The starting design is a nanobody set against the IrrE N-terminal-like domain-containing protein of Weissella.

Target: MIPNNLEEVEALLDMKIYQAGIQLFEDEWESDDPDVAFRTNDDEYLIIMNTNFKTPYTRVHRKAHEFSHTLYSDIQHGEAYHFSPYLRNKDEVVANHGGIKILTEIIYHEMPLEERDWMKFMDVMNLPIEYESIVQECVRTA

Starting nanobody: EVQLVESGGGVVQPGGSLRLSCVASRISVSTHIMAWYRQTPGNQRDWLATIFKGELTIYADSVKGRFTVSRDNAKNTVYLQMNSLRPEDTALYYCRDITLDYWGQGTLVTVSS

Computed backbone of the complex, before any changes:
Amino acid sequence: MIPNNLEEVEALLDMKIYQAGIQLFEDEWESDDPDVAFRTNDDEYLIIMNTNFKTPYTRVHRKAHEFSHTLYSDIQHGEAYHFSPYLRNKDEVVANHGGIKILTEIIYHEMPLEERDWMKFMDVMNLPIEYESIVQECVRTA
Amino acid sequence: EVQLVESGGGVVQPGGSLRLSCVASRISVSTHIMAWYRQTPGNQRDWLATIFKGELTIYADSVKGRFTVSRDNAKNTVYLQMNSLRPEDTALYYCRDITLDYWGQGTLVTVSS
Repeated sequence: MIPNNLEEVEALLDMKIYQAGIQLFEDEWESDDPDVAFRTNDDEYLIIMNTNFKTPYTRVHRKAHEFSHTLYSDIQHGEAYHFSPYLRNKDEVVANHGGIKILTEIIYHEMPLEERDWMKFMDVMNLPIEYESIVQECVRTA
Repeated sequence: EVQLVESGGGVVQPGGSLRLSCVASRISVSTHIMAWYRQTPGNQRDWLATIFKGELTIYADSVKGRFTVSRDNAKNTVYLQMNSLRPEDTALYYCRDITLDYWGQGTLVTVSS
């Protein structure tokens, strides 16, 4: 059951980020530049959500995407990866897929397969049609 | 071409303070992620502090509470205020524009009696 209010999902996502040892911040930039995942040195990562980032994507999707970068992308020491919903850029395909996987696991892991509604997930997350195959796969395998 | 010029290095006694400056050209420090690093001979560069595009700053544990990164947008300059300096802080200090991956030339800090 996916709630219309994503606050509970975001709280669970935040908990996973903290359990992974990743620092999560909000910062207000003058620009509307996208959120970032950043590697300080060795294995220290952080996520910064820009409160001035203007985008139709939900905050929980944006955050899961950055978390996916810290888990699945090879961020070089001192580098930053910005949020990008572009599914044809191969560097961002991994992050978008991983973000959807994380969110579907939070929402559906205890739900019987026949009760999992991938179309509702698309609607609540305000995801464009290009995400359908990723969402169907992640919902099915959660 | 982006240029970052560090200055303010020198010799200081243990317990002393020093303020490093990094003057940028051809970029605005207010819209870039900027950081300070240091390097001792034979070692990799150690990250010290980052100032993000807003007011968020983060520090390595080894300098937290002693060092403060800041910027002055009117002077297009990033600062590293270093307090309670120790001999192990002796290093070449670098400014870096994380957004574009540019480095300054470094400024030498020596902490010795």

Numbering is sequential along each chain, not by antibody convention. All structures and binding changes here are predictions, not measurements.

CDR2 makes most of the contacts. Binder Phe52 lies on target strand residues Phe38, Leu46 and Ile48, the backbone of binder residues 54 to 56 hydrogen-bonds to target Asp27, and binder Lys53 pairs with target Asp33. Each round alters the best design so far, the parent.

Problem. What happens when CDR2's Gly54 goes to Phe and Ile58 to Trp, and CDR3's Ile98 to Asn?

Solution. The variant ranks worse. It has no reliable pose, so we cannot follow the isoleucines' old contacts with target Leu46 and Phe38, or single out one replacement.

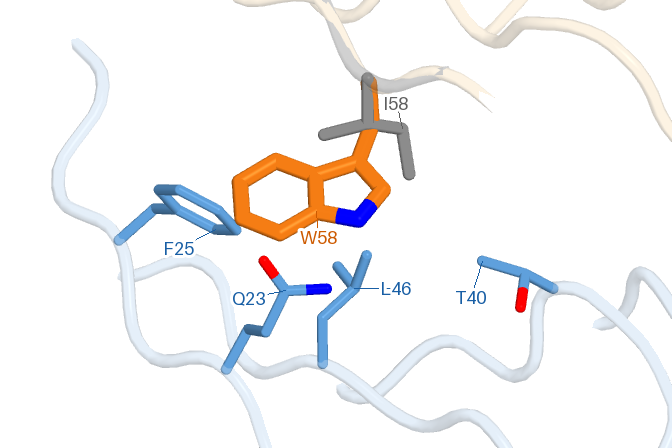
Ile58 to Trp, overlaid on the parent's pose near target Phe25 and Leu46, with the old side chain gray, the new orange and target residues blue. The close-ups each come from a single predicted structure, whose polar contacts are dashed; the discussion ignores those that don't recur across predictions.

Problem. How do Phe52 to Leu, Gly54 to Ala and Glu55 to Asp fare?

Solution. Predicted affinity falls. The placement is uncertain, though leucine may cover the target's hydrophobic strands less fully than a ring.

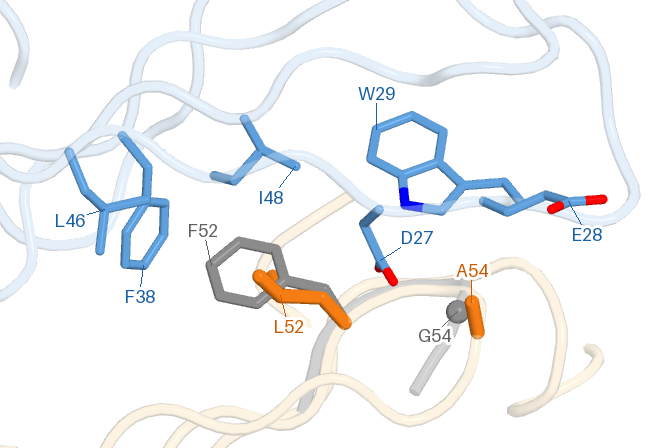
Phe52 to Leu and Gly54 to Ala, overlaid on the parent's pose near target Asp27 and Phe38.

Problem. What does Leu56 to Ile do by itself?

Solution. It ranks better and becomes the parent. Both isomers touch target Phe25, Asp27 and Ile48; isoleucine's branching near the backbone may suit the site. Elsewhere, binder Ser30 gains a hydrogen bond to target Glu30, while binder Gly54 loses its bond to Asp27.

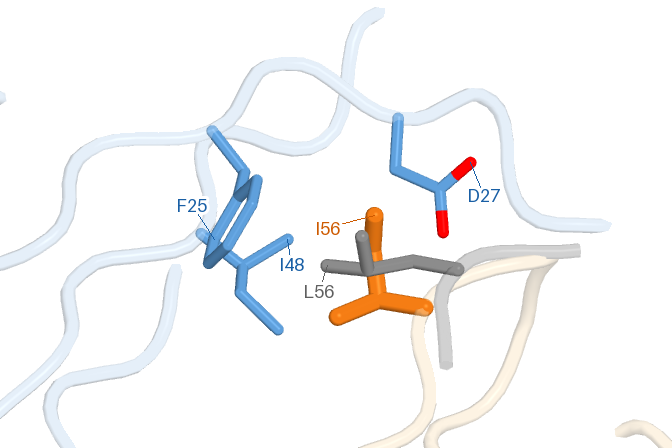
Leu56 to Ile beside target Phe25, Asp27 and Ile48.

Problem. Suppose Ile56 returns to Leu while Ile58 goes to Val?

Solution. The pair is inferior by the score. Position 56 loses its backbone bond to target Asp27, and the shorter Val58 keeps target Leu46 but no longer reaches Phe38.

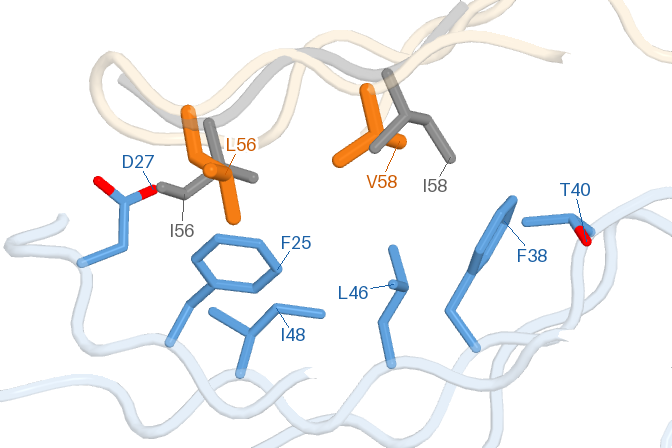
Ile56 to Leu and Ile58 to Val near target Asp27, Phe38 and Leu46.

Problem. What follows from Ser30 to Lys in CDR1, with Phe52 to His?

Solution. Predicted affinity falls sharply, and no dependable pose emerges. Lysine could complement target Glu30, but polar histidine seems ill suited to phenylalanine's hydrophobic seat.

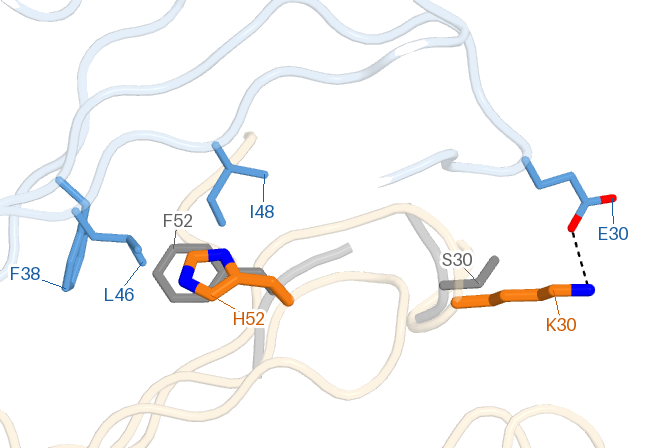
Phe52 to His and Ser30 to Lys near target Glu30 and Phe38.

Problem. And Ser30 to Thr, Phe52 to Trp and Gly54 to Glu?

Solution. This ranks far worse. With the pose unresolved, we can only suspect crowding by tryptophan, or repulsion between the new glutamate and target Asp27 and Glu28.

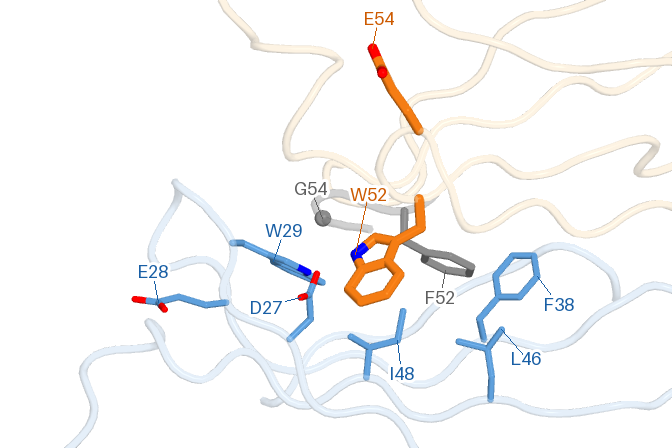
Phe52 to Trp and Gly54 to Glu near target Asp27, Glu28 and Phe38.

Problem. Where do Ile33 to Glu in CDR1 and Glu55 to Asn lead?

Solution. The ranking is essentially unchanged, and the parent stays. Position 33, which grazed target Ala80, now hydrogen-bonds to target His82, but binder residues 55 and 56 lose their backbone bonds to Asp27. These effects may cancel.

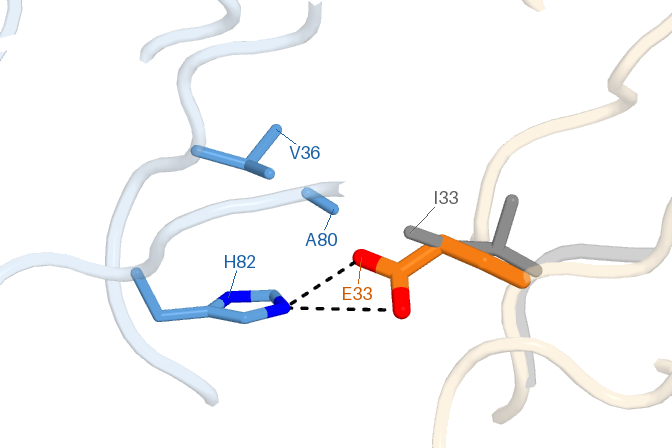
Ile33 to Glu near target Ala80 and His82.

Problem. What comes of Lys53 to Pro, Glu55 to Thr and Ile98 to Leu?

Solution. The trio is superior by the score and carries forward. Proline keeps contact with target Trp29 but gives up the Asp33 salt bridge. Threonine adds a side-chain hydrogen bond to target Asp27 and removes a negative charge beside it, a plausible benefit. Leu98 only brushes target Phe38, where isoleucine packed.

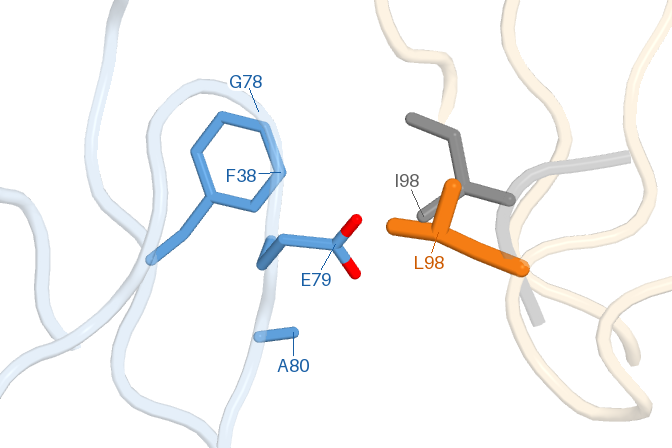
Ile98 to Leu near target Phe38, Gly78 and Ala80.

Problem. How does the design take Phe52 to Tyr, Pro53 to Ser and Leu98 to Trp?

Solution. It ranks far worse, with no trustworthy pose to explain why. The parent's Phe52 and Pro53 both rest on target Trp29, and both replacements bring hydroxyls to that surface.

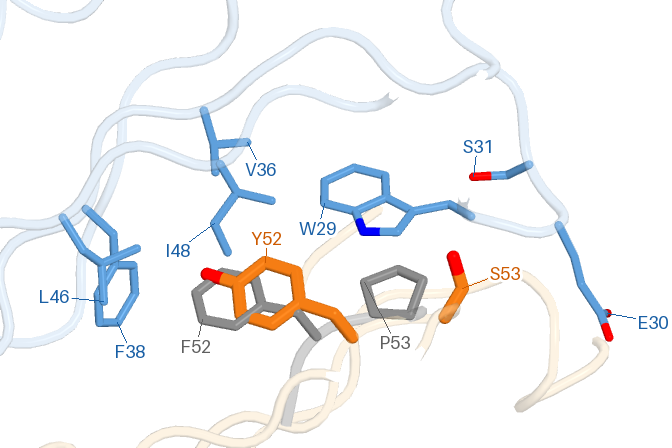
Phe52 to Tyr and Pro53 to Ser near target Trp29 and Phe38.

Problem. What if CDR1 takes Ser30 to Met and Ile33 to Met?

Solution. Predicted affinity rises, giving a new parent. Met30 trades the hydrogen bond to target Glu30 for packing against it. Met33 settles on target Ala80, where isoleucine only skimmed His82, so flexible reach may help. Framework Asp61 also gains a hydrogen bond to target Asn41.

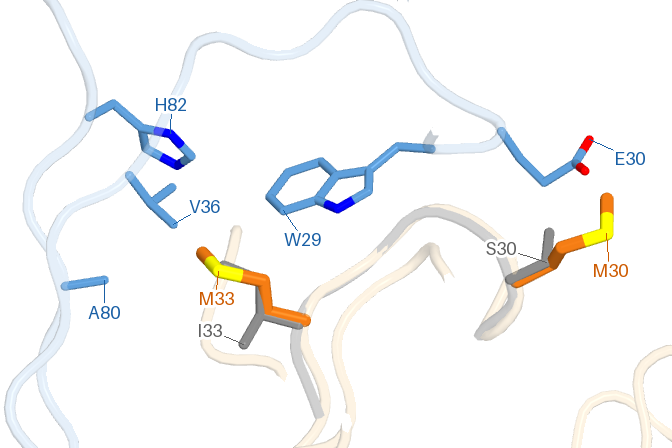
Ile33 to Met and Ser30 to Met near target Glu30, Ala80 and His82.

Problem. What is the effect of Ile58 to Pro, with Arg96 to Tyr and Leu98 to Ala in CDR3?

Solution. The combination ranks better and is kept. Proline adds target Phe38 to isoleucine's contacts with Thr40 and Leu46, and binder Pro53 gains a backbone bond to target Glu30. Neither new CDR3 residue holds a lasting contact: Arg96's salt bridge to target Glu79 and Leu98's packing on Phe38 both go. A better-seated CDR2 may outweigh these losses.

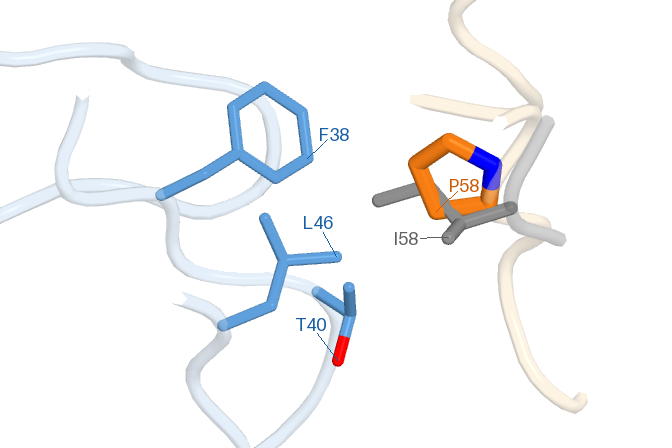
Ile58 to Pro beside target Phe38, Thr40 and Leu46.

Problem. How do Phe52 to Tyr, Pro53 to Ile and Ile56 to Val compare?

Solution. Predicted affinity falls steeply, and the binder shifts. Tyr52 hydrogen-bonds to target His82 but leaves Phe38 and Ile48. Val56 also loses target Ile48, and Ile53 lacks the backbone bond to Glu30.

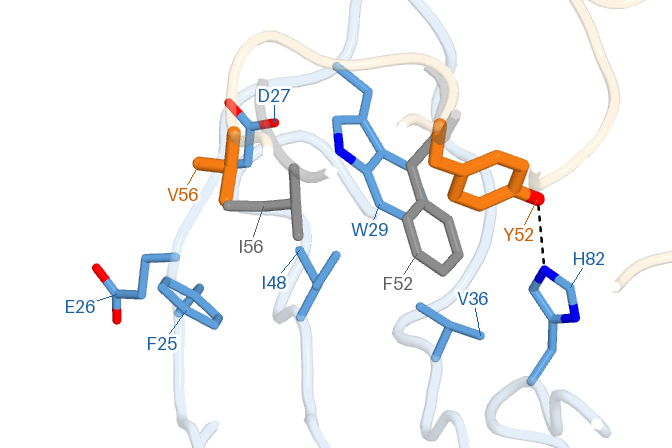
Ile56 to Val and Phe52 to Tyr near target Trp29, Ile48 and His82.

Problem. What about Phe52 to Tyr alone?

Solution. It is far inferior by the score. The ring keeps target Trp29 and Ile48 but exchanges Phe38 for Val36, and binder Met33 leaves target Ala80. One hydroxyl is enough, probably because this hydrophobic site accommodates it poorly.

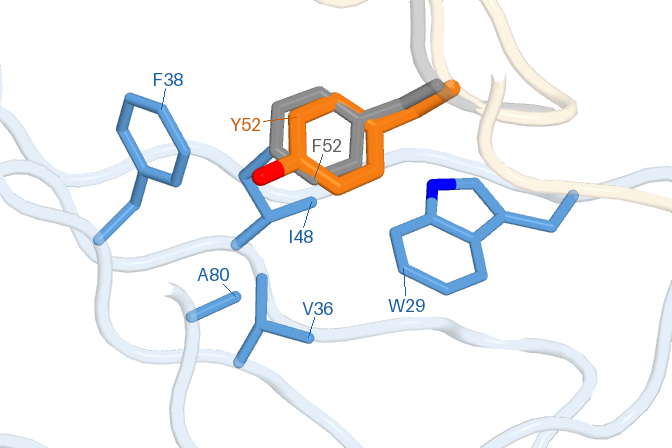
Phe52 to Tyr among target Trp29, Val36, Phe38 and Ile48.

Problem. What does Gly54 to Lys bring?

Solution. The design ranks worse. Like glycine, lysine only grazes target Asp27, Glu28 and Trp29, forming no salt bridge. Meanwhile binder Met30, Thr31 and Pro53 lose their contacts with target Glu30.

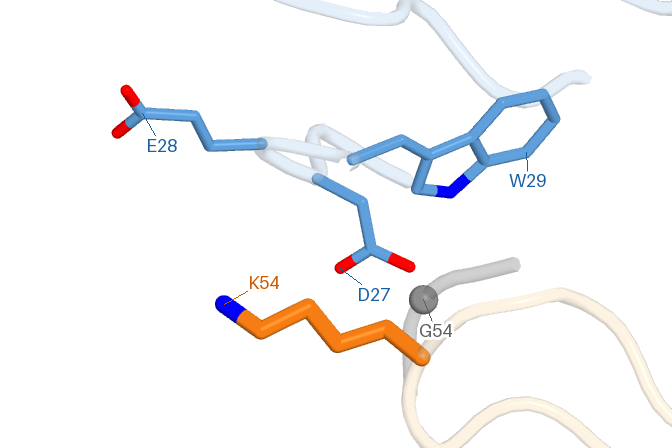
Gly54 to Lys near target Asp27, Glu28 and Trp29.

Problem. What results from Phe52 to Gln with Pro58 to Arg?

Solution. Predicted affinity falls heavily, and the binder docks differently. Both positions abandon their hydrophobic contacts. Gln52 hydrogen-bonds to target Asp14, while Arg58 pairs with target Glu10, Asp14 and Glu26 but sits near the like charges of target Arg59 and Lys63. The new salt bridges apparently cannot make up for the lost packing.

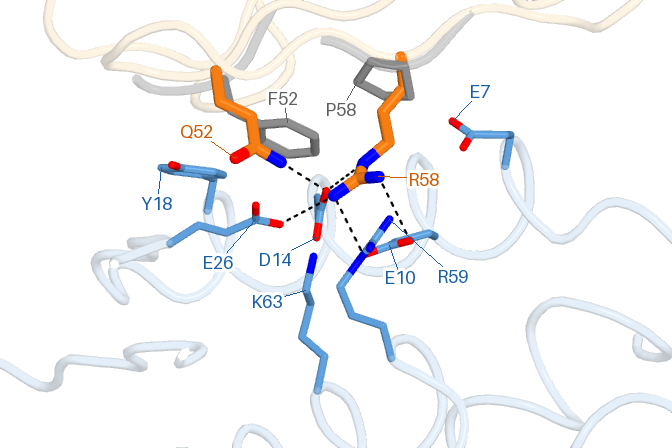
Pro58 to Arg and Phe52 to Gln near target Glu10, Asp14 and Glu26, with the old binder overlaid on the new pose.

Problem. How does Gly54 to Ala fare alone?

Solution. It is inferior by the score. The methyl group packs against target Trp29, but binder Pro53 loses its backbone bond to Glu30, as it did with lysine. The loop may need a conformation that glycine adopts most easily.

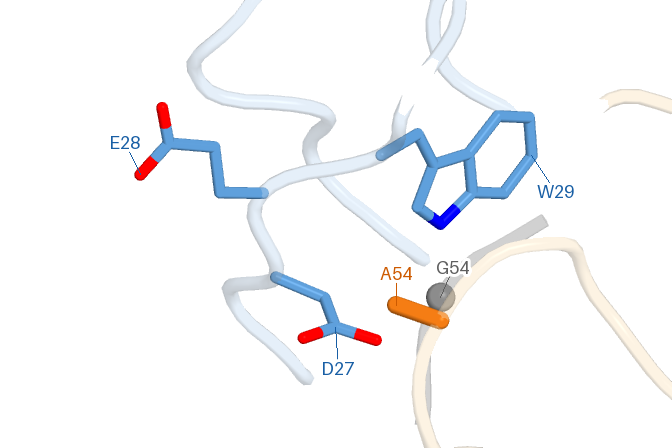
Gly54 to Ala near target Asp27, Glu28 and Trp29.

Problem. What happens with Phe52 to Met, Ile56 to Ala and Tyr59 to Met, all in CDR2?

Solution. The variant ranks far worse, and its pose slides. Met52 keeps only target Ile48, and Ala56 loses Phe25 and Ile48. Position 59, once grazing target Asn41, makes a backbone bond to Gln23, probably little compensation for the thinner hydrophobic core.

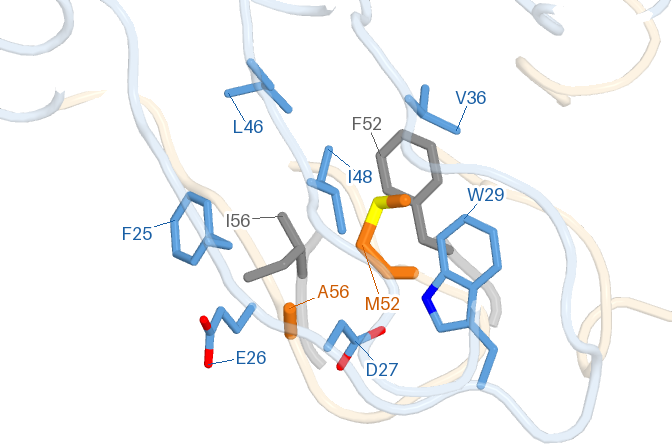
Phe52 to Met and Ile56 to Ala near target Phe25, Trp29 and Ile48.

The best design is the parent formed by Ile58 to Pro, Arg96 to Tyr and Leu98 to Ala. It also carries Met30, Met33, Pro53, Thr55 and Ile56, and ranks far better than the start, with a confidently predicted interface.

Final nanobody: EVQLVESGGGVVQPGGSLRLSCVASRISVMTHMMAWYRQTPGNQRDWLATIFPGTITPYADSVKGRFTVSRDNAKNTVYLQMNSLRPEDTALYYCYDATLDYWGQGTLVTVSS

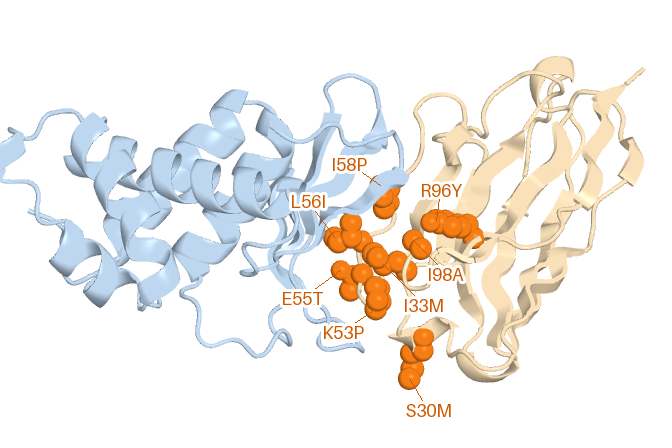
The final complex, with the target pale blue, the binder pale orange and side chains changed from the start as orange spheres.

The predictions favor hydrophobic coverage of the target's strands, chiefly by CDR2. They favor Phe52 against target Trp29, Phe38 and Ile48, Ile56 against target Phe25 and Ile48, and glycine at 54; single replacements support each choice. Binder Trp47 and Thr50 add packing on target Phe38.

Other preferences rest on combined replacements: compact prolines at 53 and 58, neutral Thr55 bonding to target Asp27, and flexible methionines at 30 and 33 reaching target Glu30 and Ala80. Steady contacts from CDR3 positions 96 and 98 appear dispensable.

The predictions disfavor a hydroxyl on the ring at 52, and every other substitute tried there belongs to a poorer variant. They also argue against adding a side chain at 54, shortening 56, or trading the central packing for salt bridges.